Designing a minibinder against a putative gamma-glutamylcyclotransferase

The target is a putative gamma-glutamylcyclotransferase from Actinomycetota.

Target sequence: MTAGLFVYGTLRFPAVLEVLLGRVPDLAPATATGWRVRALPGVVYPGLVADPESVAEGLLMTGLTAAERRLLDEYESDLYELVSLSLDDGRTAWAYAWKDATEPYDWDLARFTDHDLATYAEGCRLWRQAYDTT

Starting binder sequence: MLSRREKIIALRYLTVFFKKDMGVKPSKKLLKAAFKIFLEDVEENPNGPLFPSFEEAEEIVEKHLELISEEDLEVVEEALEEYEEEQ

In silico complex, binder last:
Amino acid sequence: MTAGLFVYGTLRFPAVLEVLLGRVPDLAPATATGWRVRALPGVVYPGLVADPESVAEGLLMTGLTAAERRLLDEYESDLYELVSLSLDDGRTAWAYAWKDATEPYDWDLARFTDHDLATYAEGCRLWRQAYDTT
Amino acid sequence: MLSRREKIIALRYLTVFFKKDMGVKPSKKLLKAAFKIFLEDVEENPNGPLFPSFEEAEEIVEKHLELISEEDLEVVEEALEEYEEEQ
């Protein structure tokens, strides 16, 4: 059984997943102790960083096909590092962790949802359309 | 049609867009494919939500030059060369 993907930022949104994958995979609430979702300088998307005193909230995505997983890995590949982490329910999951500096404050999920999501999803449509032609 | 300069501005803009707004570093293949889509959209919808005018694109690129590495510039040149060979 393939380990799931813990999503905490832009990939947690059905609007993004529908554009990238053409469907919304199974998503279930999940938390990861020892991790934190931080704002990043000058961009609208977040970074997951290690922080022993924090708990990251997100979703566990399961049921990805091999092709879907490769697409998401390519989508995230160069700016994030793929890491293995333990969810608080005991399962192991993969996550895209951030490698560089962050802002000293947490990512604002509500602001992204209200102000950035629609434009972000259109960018995902461009990316997916271009990906399909390669 | 578009000058070589305008094509380079568009490709650099798309590089900035992918890295800044999407968190993705585009490969040469992805960048070339996105460039074709960008050209079609600009001709049909020059003030679309994702595709600014060339003047605006140039300003955005200049504002975010720190996001464009020497490797990114090489990828832009290669994508343009490949695109033009196909025309």

Every structure and binding outcome described here is computed rather than measured.

1. The first mutant combines Phe18→Tyr, Lys20→Met and Phe51→Leu in the binder. Phe18 rests against target Leu126 and Trp127, Lys20 grazes target Gly42, Val43 and Tyr45, and Phe51 meets target Leu126. In this mutant, the binder's predicted hold is weaker. No reliable binding arrangement emerges. Disturbing both aromatic partners of Leu126 may be costly, but the substitutions cannot be separated.

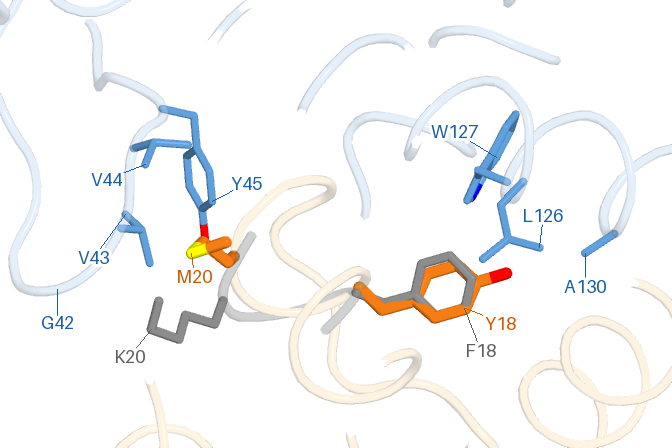
Lys20→Met and Phe18→Tyr near target Tyr45, Leu126 and Trp127, with old side chains gray, new ones orange and target residues blue. Each close-up shows one of several predicted models, with close polar atoms joined by dashes; some don't hold up in repeat predictions, and the text doesn't count them.

2. Phe17→Trp and Lys25→Ile alter binder helix 1 and the following loop. Phe17 touches target Gly123 and Leu126, and Lys25 touches target Asp78. When both enter the starting design, predicted binding improves greatly, making this the best design so far. Trp17 keeps the Gly123 contact, while Ile25 lies against target Leu79 and forms a backbone hydrogen bond to target Ser77. Isoleucine plausibly suits this nonpolar neighbor better than lysine does, though either substitution could contribute.

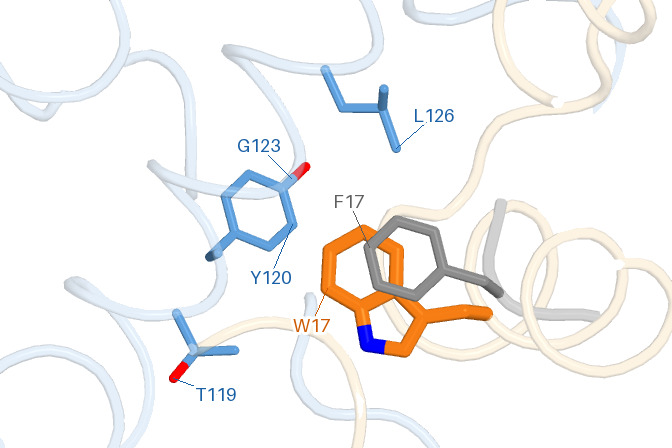
Phe17→Trp beside target Gly123 and Leu126.

3. Trp17→Phe changes the binder's ring over target Gly123, and Pro49→Lys replaces a loop residue touching target Glu122. The pair sharply weakens predicted binding. Phe17 still covers Gly123, but Lys49 finds no lasting partner despite the nearby acid. Binder Leu14, Met22 and Leu30 lose contact with target Leu126, Trp127 and Tyr131, respectively, suggesting a shifted fit.

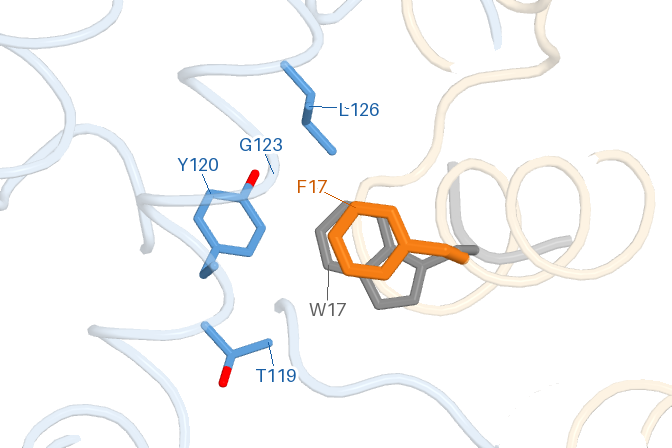
Trp17→Phe beside target Gly123 and Leu126.

4. Trp17→Phe, over target Gly123, now accompanies Lys28→Pro and Ser69→Asp, at binder positions without stable target contacts. Following these substitutions, predicted binding is reduced. Phe17 reaches target Gly123 and Leu126, and the other new residues stay off the interface. Binder Leu14 and Met22 again lose Leu126 and Trp127, hinting that Trp17 supports their placement in this background.

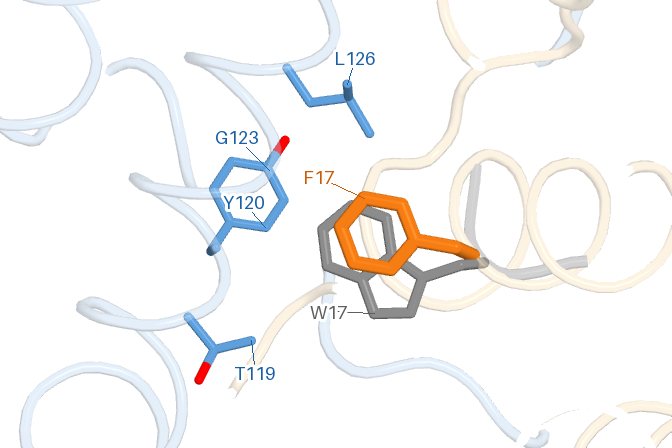
Trp17→Phe near target Thr119, Gly123 and Leu126.

5. Ile8→Arg changes a helix 1 residue with no regular target partner, and Pro49→Lys changes the binder's contact with target Glu122. In this mutant, the modelled hold is much weaker. The binder's placement becomes uncertain. Adding charge while removing proline's backbone restraint might unsettle its fold.

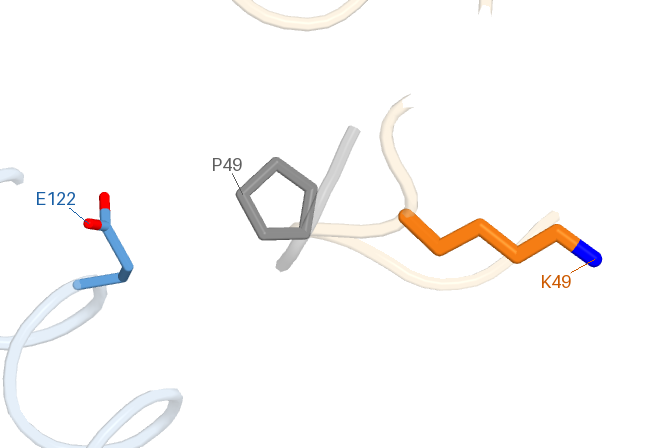
Pro49→Lys near target Glu122, with the mutant superimposed on the earlier design's pose.

6. Ala33→Phe enlarges a binder helix 2 residue facing target Ala130. Leu50→Gln alters a loop residue lying on target Glu122, Gly123 and Leu126. When they enter the best design so far, predicted binding declines steeply. No dependable complex is found. The ring may crowd the closely apposed helices, and glutamine may cover a largely nonpolar patch poorly.

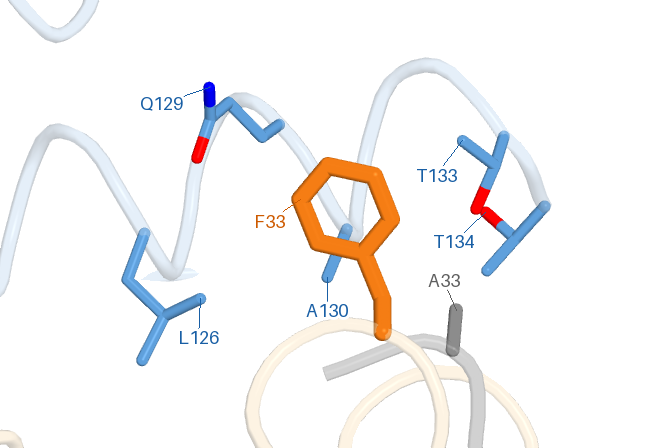
Ala33→Phe near target Ala130 and Thr133, with the mutant overlaid on the earlier pose.

7. Thr15→Ile, at a binder position lacking steady target contact, joins Pro49→Lys, beside target Glu122. Together they greatly weaken predicted binding. Neither new side chain engages the target, and binder Leu14, Met22 and Leu30 lose the same contacts as in mutant 3. The shared Lys49 is a plausible cause in this setting.

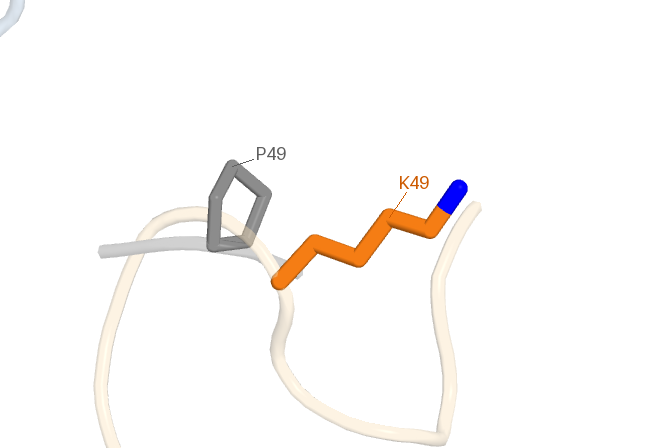
Pro49→Lys, with the old binder overlaid on the new pose and no target residue close enough to draw.

8. Phe18→Ile and Lys29→Glu replace binder residues touching target Trp127 and Thr134, respectively. Following the pair, computed binding is much reduced. The binder has no trustworthy placement. Isoleucine lacks a flat aromatic face to offer Trp127, although the charge reversal could also matter.

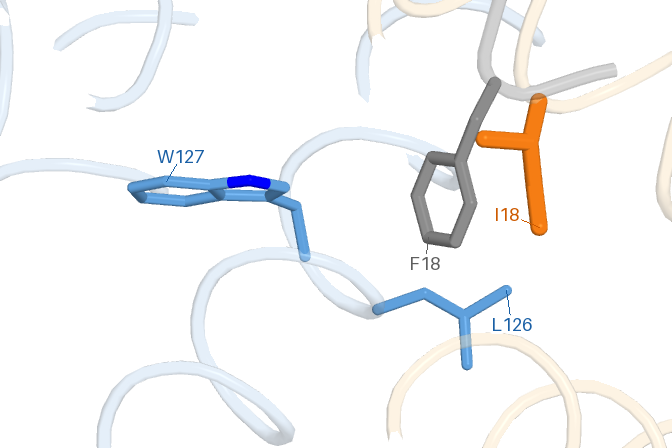
Phe18→Ile beside target Leu126 and Trp127.

9. Asp21→Ile changes a binder residue brushing target Val44, Tyr45 and Tyr120. Leu30→Ile changes one against target Trp127, Ala130 and Tyr131. In this mutant, the predicted hold is essentially unchanged, and it is not kept. Ile21 meets Val44, and Ile30 trades Ala130 for target Glu74. Binder Pro26 gains Trp127 as Phe18 loses it, so gains and losses may cancel.

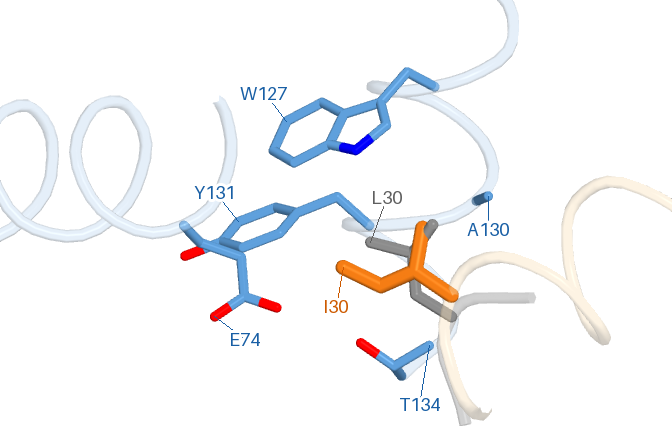
Leu30→Ile among target Glu74, Trp127, Ala130 and Tyr131.

10. Phe18→Met replaces the binder's ring against target Trp127, and Leu50→Pro replaces its cover for target Glu122, Gly123 and Leu126. When both are introduced, predicted binding declines sharply. No convincing complex results. Methionine and proline are nonpolar, so shape probably matters here as well as hydrophobicity.

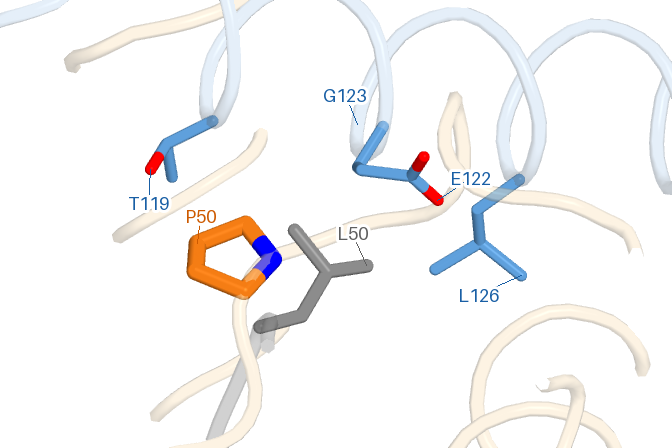
Leu50→Pro near target Glu122, Gly123 and Leu126, with the mutant overlaid on the earlier pose.

11. Val24→Ile enlarges a binder loop residue touching target Tyr75. Ile37→Asn alters a helix 2 residue against target Leu126, Gln129 and Ala130. The pair severely weakens predicted binding. The docking is left unresolved. Asparagine probably fits Leu126 and Ala130 poorly, though crowding by Ile24 remains possible.

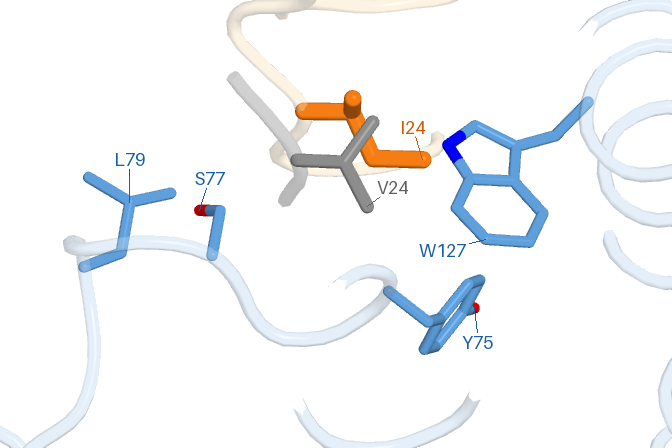
Val24→Ile near target Tyr75, Leu79 and Trp127.

12. Tyr13→Arg and Pro26→Ala, at binder positions without persistent target contacts, accompany Pro49→Lys, next to target Glu122. Following these substitutions, predicted binding is reduced. None of the new residues holds the target. Binder Phe18, Met22 and Leu50 lose target Trp127, Tyr75 and Leu126, respectively, perhaps because removing prolines loosens the loops.

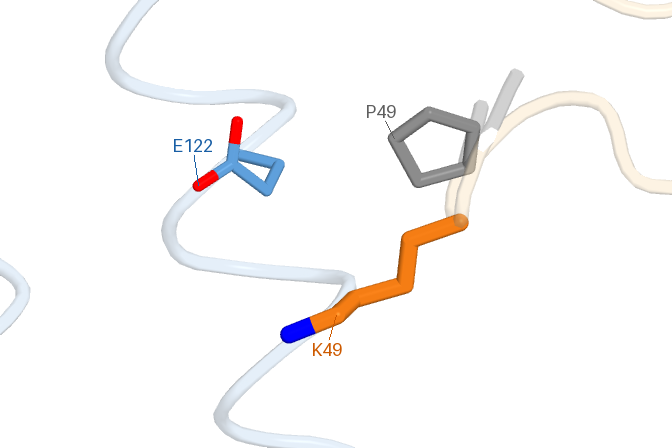
Pro49→Lys near target Glu122.

13. Lys19→Arg changes a binder residue with a backbone hydrogen bond to target Tyr45. Ile37→Val shortens one touching target Leu126, Gln129 and Ala130. In this mutant, the predicted hold is weaker. The hydrogen bond survives, but Val37 reaches only Leu126. Together with mutant 11, this suggests position 37 needs both reach and nonpolar character.

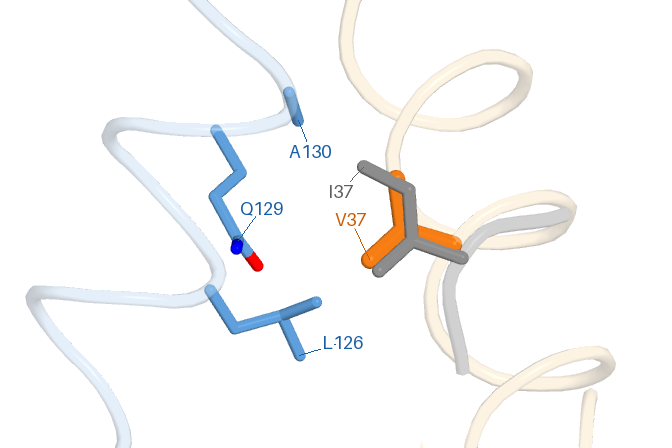
Ile37→Val beside target Leu126, Gln129 and Ala130.

14. Tyr13→Arg, Trp17→Phe and Pro49→Lys are now combined. Binder Tyr13 has no steady partner, Trp17 covers target Gly123, and Pro49 touches target Glu122. When all are introduced, predicted binding improves, and this becomes the best design so far. Phe17 meets target Thr119 and Gly123, Lys49 skims target Ala118 and Thr119, and binder Asp41 gains a salt bridge to target Arg125. Only Arg13 distinguishes this from mutant 3, so it makes the difference in this background. It has no stable target contact, so its effect is presumably indirect.

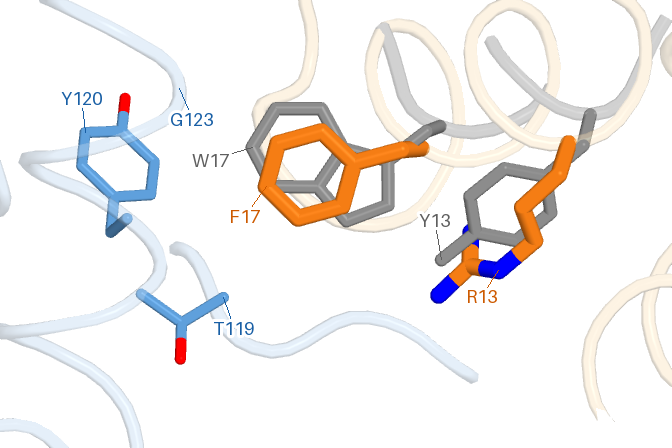
Trp17→Phe and Tyr13→Arg, shown with target Thr119, Tyr120 and Gly123.

15. Asp21→Val changes the binder's light contact with target Val44, Tyr45 and Tyr120. Met22→Tyr replaces a residue nestled among target Tyr75, Tyr120, Gly123 and Cys124, with a backbone hydrogen bond to Tyr120. The pair greatly weakens predicted binding. No credible placement remains. A rigid ring probably cannot fit where flexible methionine does, though Val21 may contribute.

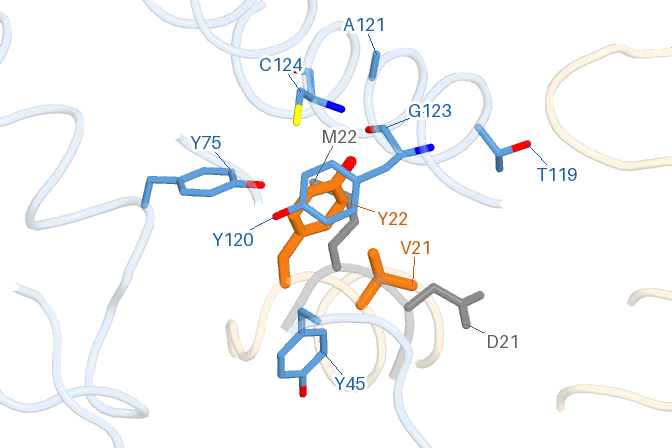
Met22→Tyr and Asp21→Val near target Tyr45, Tyr75, Tyr120 and Cys124, with the mutant overlaid on the earlier pose.

16. Val16→Ile changes a binder residue with no consistent target contact, and Leu30→Val shortens one against target Trp127, Ala130 and Tyr131. Following the pair, predicted binding is enhanced, giving a new best design so far. Val30 keeps Trp127 and Tyr131, while binder Pro26 and Ala34 gain target Trp127 and Leu126. Asp41's salt bridge disappears. A β-branched residue at 30 may reseat helix 2, but mutant 9 gains the same contacts without predicted benefit, so Ile16 may also matter.

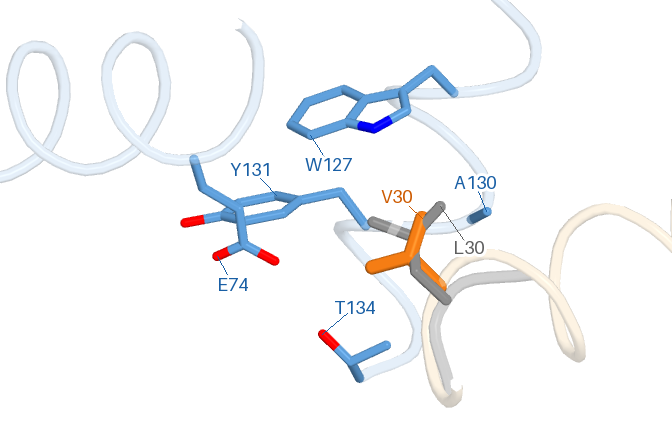
Leu30→Val beside target Trp127, Ala130 and Tyr131.

17. Asp21→Tyr and Gly23→Tyr enlarge binder residues that only skim the target, the first at Val44, Tyr45 and Tyr120, the second at Tyr45, Leu79 and Tyr80. In this mutant, the predicted hold is far weaker. Tyr21 meets target Val44 and Thr119 and hydrogen-bonds to Asp116, while Tyr23 meets target Tyr45, Glu76 and Tyr80. However, binder Phe18 loses Leu126 and Trp127, and Lys19 loses its bond to Tyr45. The new rings seem to gain peripheral contacts at the center's expense.

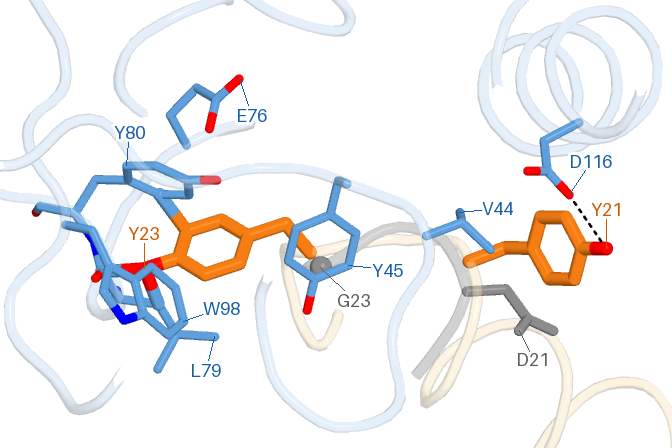
Gly23→Tyr and Asp21→Tyr near target Val44, Tyr45, Tyr80 and Asp116.

18. Lys20→Gln replaces a binder residue that hydrogen-bonds to the backbone of target Gly42, and Ala33→Ser alters one facing target Ala130. When both are introduced, predicted binding declines. Ser33 keeps Ala130 and adds a hydrogen bond to target Thr133, but Gln20 merely brushes the Gly42 loop. The new bond apparently does not repay the lost one, or the cost of burying a hydroxyl.

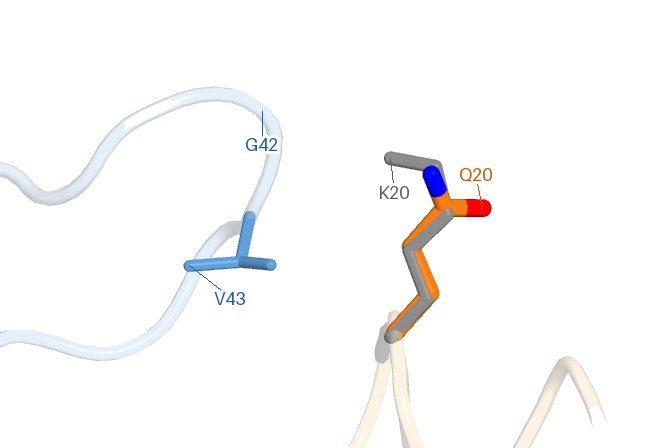
Lys20→Gln near target Gly42 and Val43.

The best design overall is mutant 16, with a confidently modelled interface and far better predicted binding than the start. It carries Tyr13→Arg, Val16→Ile, Lys25→Ile, Leu30→Val and Pro49→Lys, with position 17 back to phenylalanine.

Final binder sequence: MLSRREKIIALRRLTIFFKKDMGVIPSKKVLKAAFKIFLEDVEENPNGKLFPSFEEAEEIVEKHLELISEEDLEVVEEALEEYEEEQ

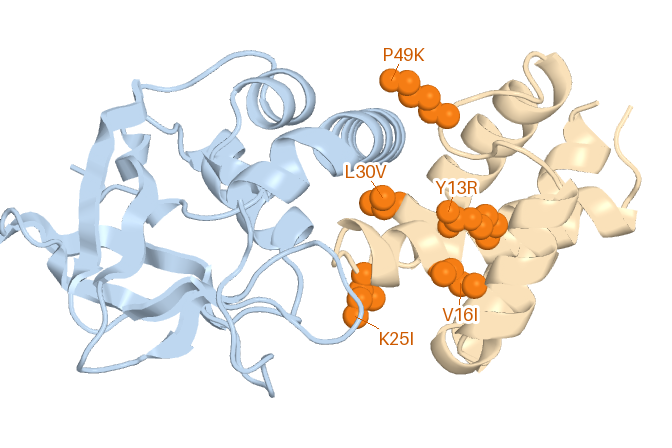
The final complex, with the target pale blue, the binder pale orange and side chains that differ from the start as orange spheres.

The predictions favor close nonpolar coverage of the target helix bearing Gly123, Leu126, Trp127 and Ala130. On the binder, that means aromatic rings at 17 and 18, flexible methionine at 22, compact residues at 30 and 33, isoleucine at 37 and leucine at 50. At the edges, they favor binder Val24 against target Tyr75, Ile25 against Leu79, and hydrogen bonds from Lys19 and Lys20 to Tyr45 and Gly42. Binder Lys49 fares well only alongside both Arg13 and Phe17.

The predictions disfavor replacing binder Phe18, Met22 or Leu50, shortening Ile37 or making it polar, and adding bulky rings at 21, 23 or 33. Because every mutant combines substitutions, these preferences for single positions remain inferences.